# Fitting a helical minibinder to methionine–tRNA ligase

A binder for this site on bacterial methionine–tRNA ligase faces a mixed surface. Short strands and loops expose greasy leucine and methionine side chains, polar backbone groups run between them, and positively charged lysine and arginine lie alongside. Covering such a surface displaces water, and any polar group buried without a new partner carries a cost.

Target sequence: MAPAGAPATNAAAAAPGGTEIALDEFARVDLRTAKIVAAERVQGADKLLKLTVDIGAETRTIVAGIANRYAPEALVGRTIVVVANLKPAKLRGVLSQGMLLAASDATGQPYILTTEEPVPPGLKVK

Starting design, a 63-residue minibinder: SEEERERLVDLLQDIFFEQFGDELSQFEMYRWYQMIWEMVAALNEDEVEYLLRILEEEEKEKR

Predicted structure:
Amino acid sequence: MAPAGAPATNAAAAAPGGTEIALDEFARVDLRTAKIVAAERVQGADKLLKLTVDIGAETRTIVAGIANRYAPEALVGRTIVVVANLKPAKLRGVLSQGMLLAASDATGQPYILTTEEPVPPGLKVK
Amino acid sequence: SEEERERLVDLLQDIFFEQFGDELSQFEMYRWYQMIWEMVAALNEDEVEYLLRILEEEEKEKR
Repeated sequence: MAPAGAPATNAAAAAPGGTEIALDEFARVDLRTAKIVAAERVQGADKLLKLTVDIGAETRTIVAGIANRYAPEALVGRTIVVVANLKPAKLRGVLSQGMLLAASDATGQPYILTTEEPVPPGLKVK
Repeated sequence: SEEERERLVDLLQDIFFEQFGDELSQFEMYRWYQMIWEMVAALNEDEVEYLLRILEEEEKEKR
């Protein structure tokens, strides 16, 4: 509710520096709908959640820094948009197999991207 | 070894997050992970073993 009054904290408004990308570059990013089937806090990291997500073909684990706005129990069942072809990374001891899309405002609050209405997991986003 | 490099990456990541807390976005965490791996991949085996020894001793002294 109350804004933190922080300085500009993210690069959401950063111009690409006159650098455009080719359509093929964008097409390499595999964006899919997914459904959160479980969520829990990451021990020792107050802003991180470990999400188990259904991407249609399989379930995956994603680590996301959204706990400051989203309680784990409120996330189960939600549709999100994920990057499905990101190389896995072990983040704070948890293997993360993708990245959910979220916007951050100037105070660092995340707003997850979703579909206008519930959809099946695994739909291609293009 | 790859196992030792993975352990070193884990330790370095933990040190960074202890210093900077939870202010990193998901994107920044991936970026840091990639950068740490690049640094560790550039080390030879003696350097990896040396850093592991030092960092694991510091971890034990905190516990």

All structures and binding effects here were computed, not measured, and could be mistaken. Each mutant was built from the working design, the best one up to that point, and compared with it. Mutations always refer to the binder, and target residues are identified as such.

## Helix 2 and the target's strands

The first mutation was Y30A, in helix 2. The tyrosine had rested against target L86, A89, L91 and M99, hydrogen bonding to target S96 and the backbone of S96 and G98. The mutant was predicted to weaken binding and was set aside. No reliable complex emerged, probably because alanine's methyl group could replace neither the ring's bulk nor its hydroxyl.

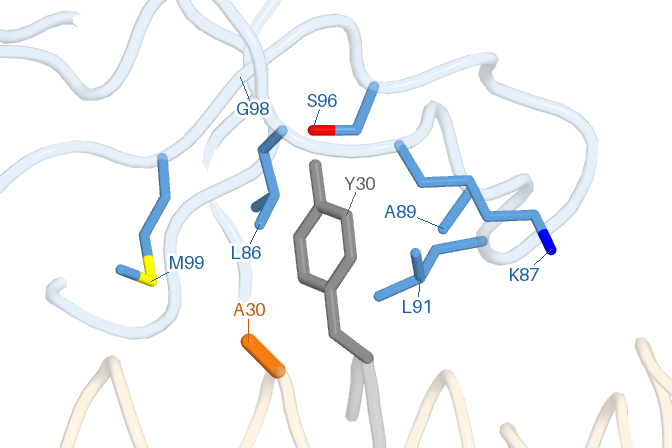
Y30A near target L86, A89, L91, S96 and M99, with the old side chain gray, the new one orange and target residues blue. Only one of the repeated predictions is pictured each time, with dashes for its possible hydrogen bonds; the text counts only contacts that most of the models share.

The next mutant combined D22K, E23W, Y30T and Y33K. D22 had leaned on target K47, which E23 only grazed, while Y30 and its neighbor Y33 shared target A89 and L91. It scored below the starting design. Its position on the target was uncertain. Losing both rings and adding lysines near a positive surface were plausible causes, but could not be separated.

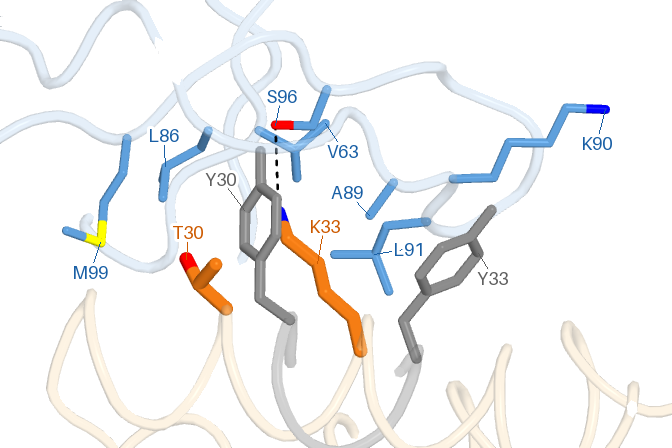
Y30T and Y33K near target L86, A89, K90, L91 and M99.

D14G and M29F came together. In helix 1, D14 had formed a salt bridge with target R92; in helix 2, M29 had touched target L48 and L91. The pair was predicted to strengthen binding and became the working design.

The binder shifted, settling F29 against target L48 and G65 and leaving G14 hardly touching R92. D10 switched its salt bridge from target K90 to R92 and added a backbone hydrogen bond there. Q26 traded a hydrogen bond to the backbone of target L100 for one to G65, and F27 left target M99. A flat ring may have suited the surface over a glycine, which has no side chain, though either mutation could have driven the gain.

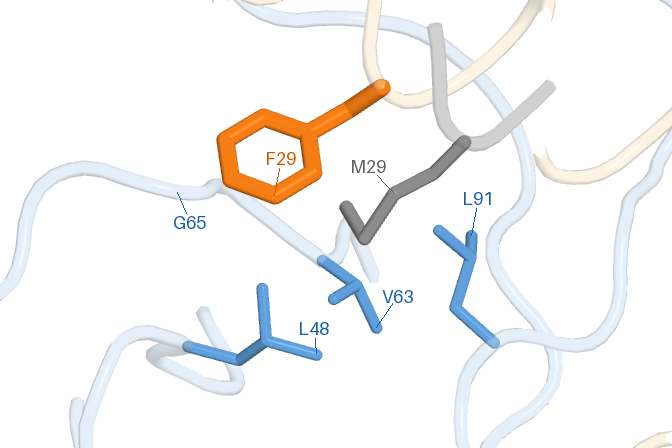
M29F near target L48, V63, G65 and L91.

Q26L and Y33R altered helix 2 at both ends of its contact patch. Q26 had touched target M99 and bonded to the G65 backbone, and Y33 had covered target A89, K90 and L91. This mutant scored far below the working design. It had no dependable binding mode. Leucine could not make the amide's hydrogen bond, and arginine may have been repelled by target K90.

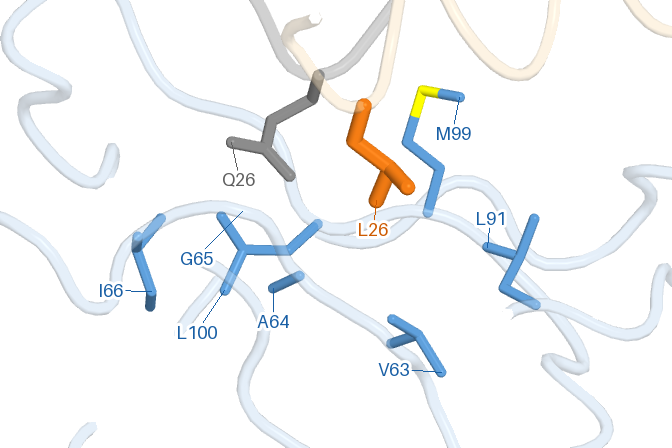
Q26L near target A64, G65, M99 and L100.

## The charged rim at target K47, K90 and R92

In helix 1, E6M replaced a glutamate paired with target K90, and G21T replaced a glycine that skimmed target K47. Predicted binding weakened, and neither was kept. M6 barely reached K90 and T21 made no lasting contact, although F29 picked up target L91. The lost salt bridge was a likely cost, but a branched threonine might also have strained the end of the helix.

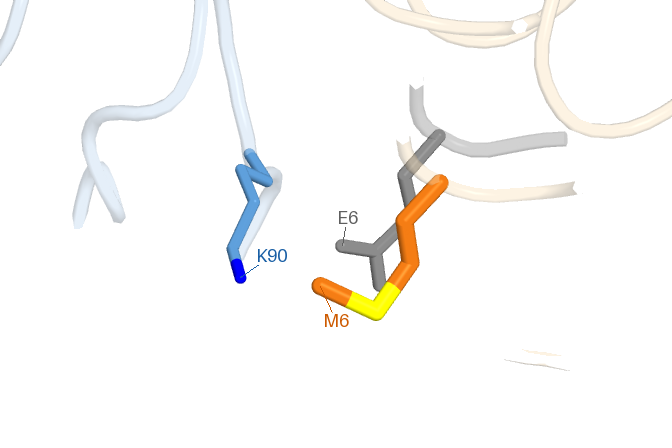
E6M beside target K90.

Y33E, on its own, exchanged the ring lying over target A89, K90 and L91 for an acid. It scored above the working design and was carried forward. The glutamate's carbon stem still touched A89 and L91, so the ring was not needed to reach them. With no new salt bridge to explain the gain, a general attraction to the positive rim was a reasonable guess.

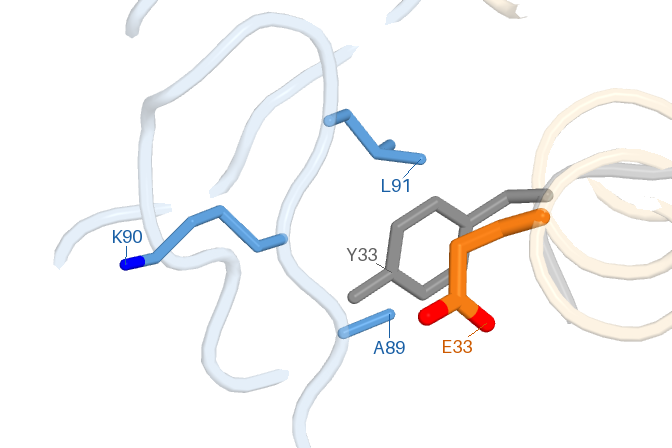
Y33E near target A89, K90 and L91.

G14E and D22Y followed. G14 had been only faintly in contact with target R92, whereas D22 held a salt bridge with target K47. The pair was predicted to weaken binding greatly and was dropped. No convincing complex was found. Tyrosine gave up the charge pairing with K47, and an acid at position 14 may have competed with D10 for R92.

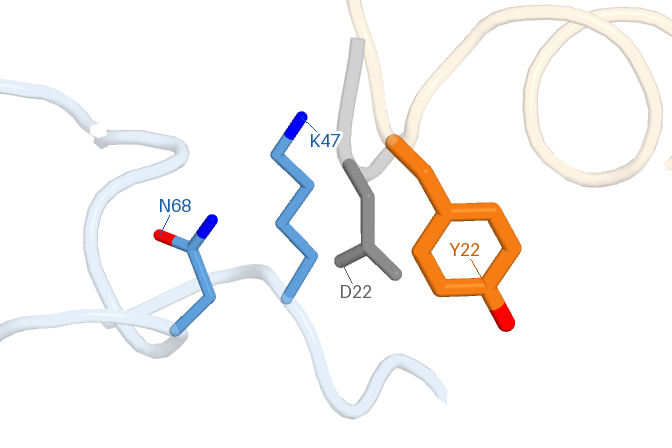
D22Y near target K47 and N68.

Another mutant carried D10E, F17Y, E18R and S25G. D10 had gripped target R92, and F17 had lain against target L48, L91 and R92. E18 and the loop residue S25 merely brushed target K47 and S104, respectively. The result fell far below the working design. Without a trustworthy structure the cause stayed open: the longer acid might have misaligned with R92, the hydroxyl might have met greasy surface, or the arginine might have repelled K47.

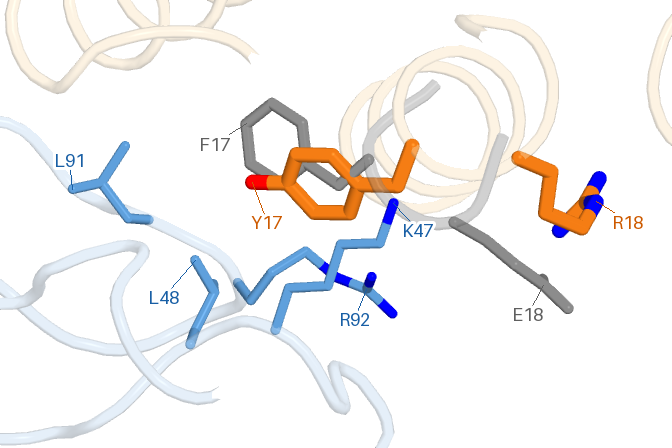
F17Y and E18R near target K47, L48, L91 and R92.

## The turn into helix 2 and positions away from the target

Q26N shortened a side chain by one carbon while retaining its amide. The glutamine had touched target A64, G65, M99 and L100 and hydrogen bonded to the G65 backbone. This mutation was predicted to strengthen binding and joined the working design.

N26 stayed against target A64 and bonded to the backbone of both G65 and L100, which the glutamine had engaged only in separate poses. Nearby, F27 regained target M99, F29 reached target K47, and Y30 added a hydrogen bond to the backbone of target V63. An amide can both donate and accept hydrogen bonds, and the shorter one apparently spanned this gap while letting its neighbors settle closer.

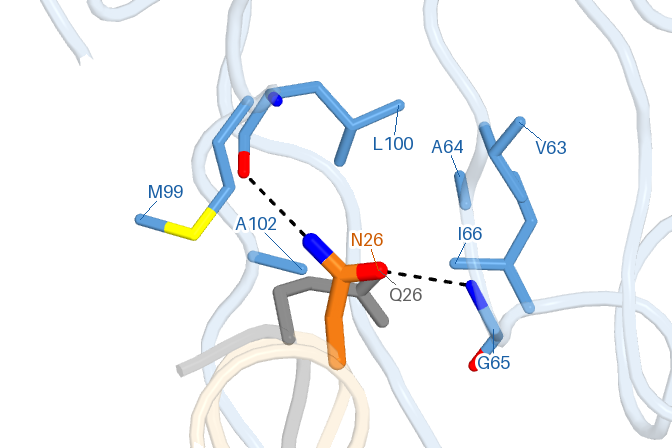
Q26N near target A64, G65, M99 and L100.

E6D, S25T, E28D and I36F were introduced as a set. By then E6 scarcely touched target K90, S25 had a similarly slight contact with target S104, and E28 and I36 made no steady contact. The mutant scored above the working design and replaced it. D6 formed a salt bridge with K90, and T25, with its extra methyl group, rested on S104. D28 and F36 stayed off the target. The new contacts offered a likely explanation, although no mutation was tested alone.

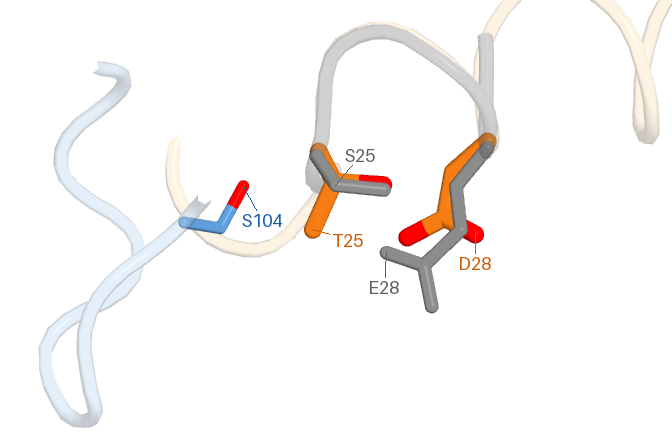
S25T and E28D, with target S104.

Y50R changed a residue in helix 3 that had no regular contact with the target. Predicted binding was essentially unchanged, and the tyrosine was retained. The arginine did not engage the target either, consistent with a position remote from the site.

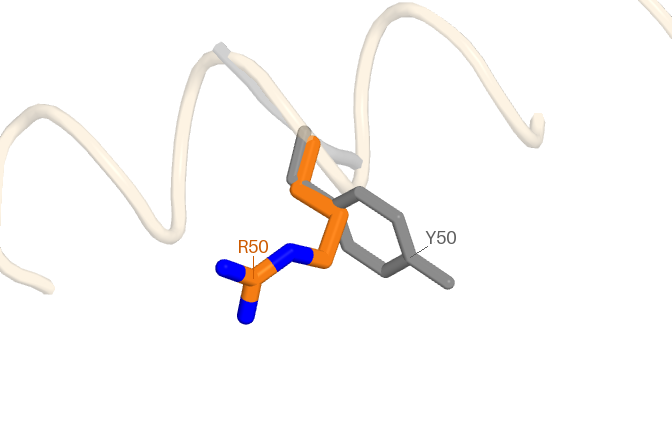
Y50R, with no target residue close enough to be drawn.

F20Y in helix 1 and R31M in helix 2 likewise replaced residues lacking steady target contacts. The mutant scored about level with the working design and was not adopted. Neither new side chain found a partner across the interface, so even a contacting helix had room for variation.

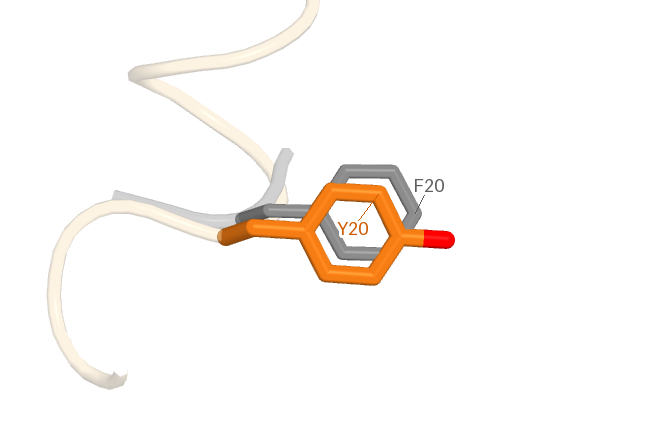
F20Y, with no target residue close enough to be drawn.

## The surface from target L91 and M99 to K47

Y30H substituted a smaller, polar ring. The tyrosine at this stage lay among target L86, A89, L91, S96 and M99, bonding to S96 and the backbone of V63 and G98. Histidine was predicted to weaken binding, so tyrosine stayed. H30 kept L91 and M99 but lost the other packing and all those hydrogen bonds. Aromatic character alone seemed insufficient without tyrosine's reach and hydroxyl.

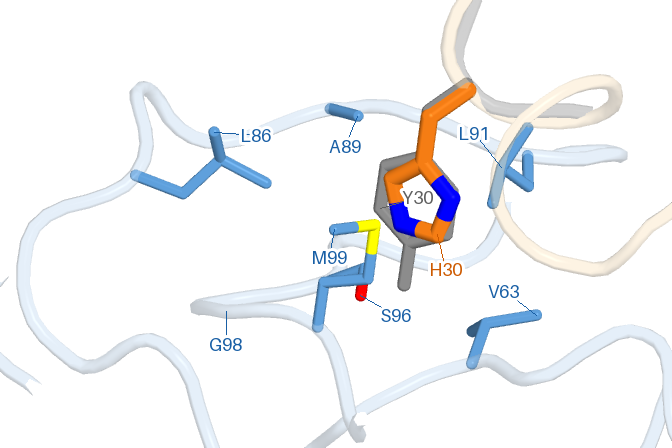
Y30H near target V63, L86, L91, S96, G98 and M99.

T25I and Y30L put purely hydrophobic side chains in place of the threonine on target S104 and the same tyrosine. This mutant scored far below the working design. I25 touched target P110 as well as S104, but L30 retained only target M99, and E33 lost a hydrogen bond it had acquired to the backbone of target K90. Given the other results at position 30, leucine was the likelier cause.

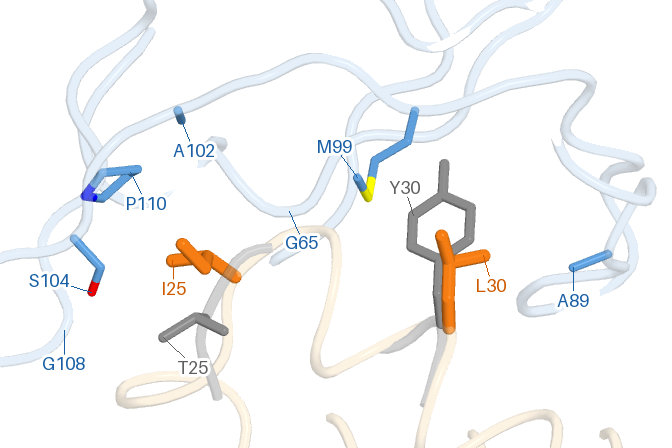
Y30L and T25I near target A89, M99, S104 and P110.

Q13H, F27L, F29Y and E33D each kept something of the original chemistry. Q13 had bonded to the backbone of target K90 and R92, and F27 had touched target M99. F29 had covered target K47, L48 and G65, while E33 contacted target A89, L91 and the K90 backbone. Together the mutations weakened predicted binding and were discarded.

H13 lay against target L91 and R92 and kept the R92 bond, and L27 still met M99. However, both H13 and the shorter D33 missed the K90 backbone, D33 left A89, and neither Y29 nor D22 packed against K47. Several small losses of fit may have added up.

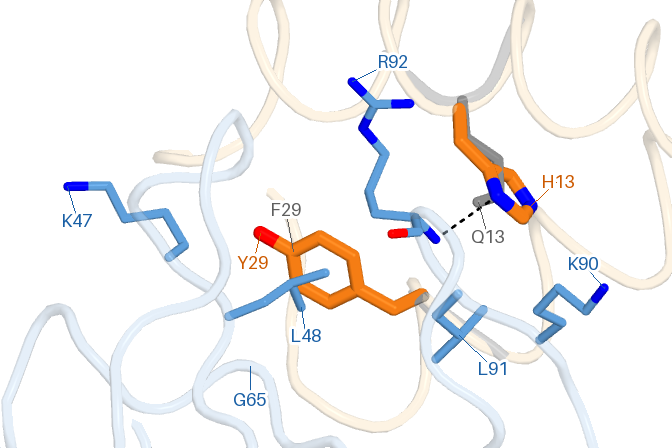
F29Y and Q13H near target K47, L48, G65, K90, L91 and R92.

G14Q and G21W added side chains where glycines had only skirted target R92 and K47. Predicted binding hardly moved, and the glycines remained. Q14 hydrogen bonded to R92, W21 spread over target A45, D46 and K47, and the backbones of W21 and L24 bonded to K47. Meanwhile, D10 lost its backbone bond to R92, and D22 lost its packing and salt bridge with K47. The new contacts appeared to replace existing ones without a net gain.

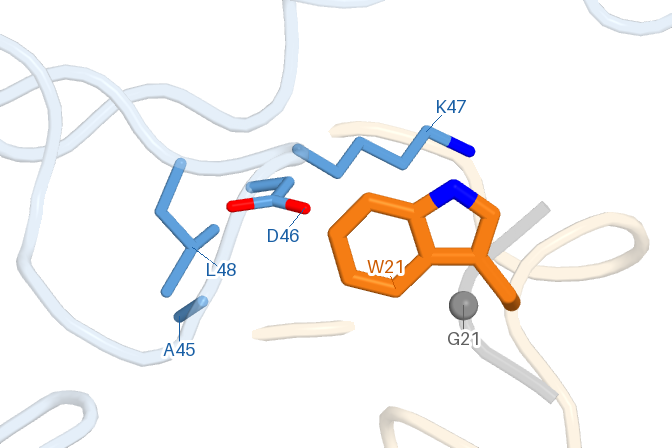
G21W near target A45, D46, K47 and L48.

F17Y and N26D changed the ring on target L91 and R92 and the amide bonded to the backbone of target G65 and L100. The pair was predicted to weaken binding sharply and was rejected.

Y17 lost L91, while D26 kept the G65 bond and touched target M99 but lost the bond to L100. Y30 gained a bond to the backbone of target S96, yet T25, F27 and F29 slipped off target S104, M99 and K47, respectively. Aspartate lacks the amide's hydrogen bond donor and is costly to bury, which could explain the loss, though F17Y may have contributed.

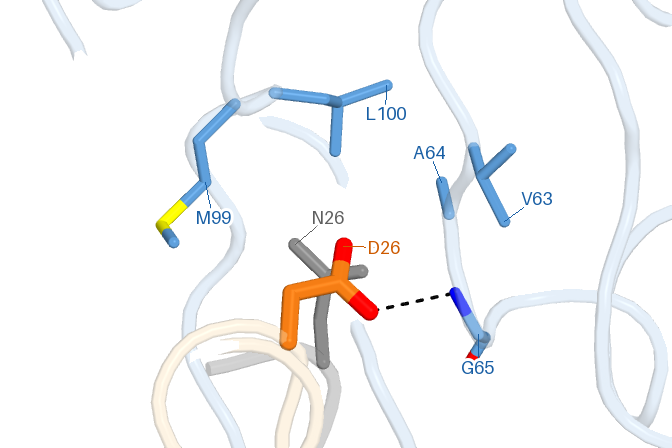
N26D near target A64, G65, M99 and L100.

G14Q was also combined with N26T, F29D and Y30S. Besides the glycine near target R92, this replaced the amide between target G65 and L100, the ring on target L48 and the tyrosine beside target M99. The mutant scored far below the working design. It could not be placed with confidence, probably because small polar side chains had stripped helix 2 of much of its packing.

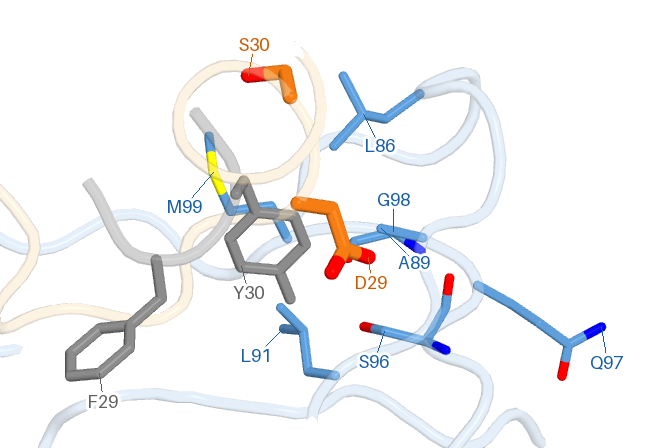
Y30S and F29D, with the mutant laid onto the earlier design's pose near target L86, A89, L91, S96 and M99.

## What this target wants from a binder

The best design carried E6D, D14G, S25T, Q26N, E28D, M29F, Y33E and I36F. It scored far above the start, and its interface was predicted with confidence.

Final design: SEEERDRLVDLLQGIFFEQFGDELTNFDFYRWEQMFWEMVAALNEDEVEYLLRILEEEEKEKR

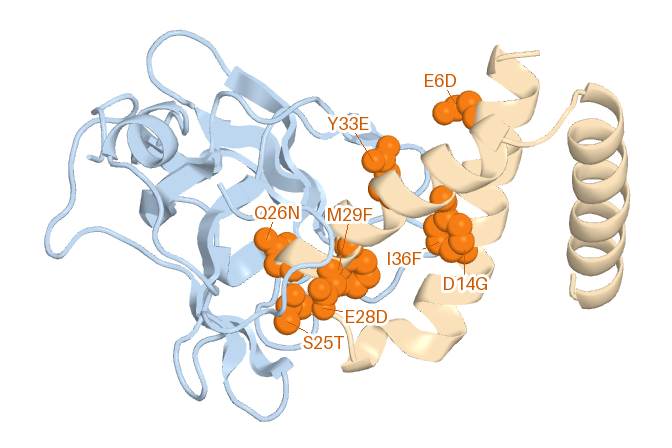
The final complex, with the target pale blue, the binder pale orange and the side chains that differ from the start as orange spheres.

The predictions favored a center built on binder Y30, whose ring filled the space by target L91 and M99 while it hydrogen bonded to the surrounding polar groups. Every mutant lacking it scored lower. They also favored a short, neutral amide at position 26, bridging the backbone of target G65 and L100. Phenylalanines at 17, 27 and 29 covered the nearby hydrophobic surface, Q13 bonded to the backbone of target K90 and R92, and T25 met target S104, though none of these was tested in isolation.

At the rim, the predictions favored acids: D6 for target K90, D10 for R92 and D22 for K47, with glutamate preferred to tyrosine at 33. Positions 20, 31 and 50 tolerated the changes tried. The results argued against shrinking Y30 and, less directly, against removing the amide at 26, adding a hydroxyl to F17 or bringing positive charge to the rim. Extra bulk at 14 and 21 brought no predicted benefit, as its new contacts came at the expense of old ones.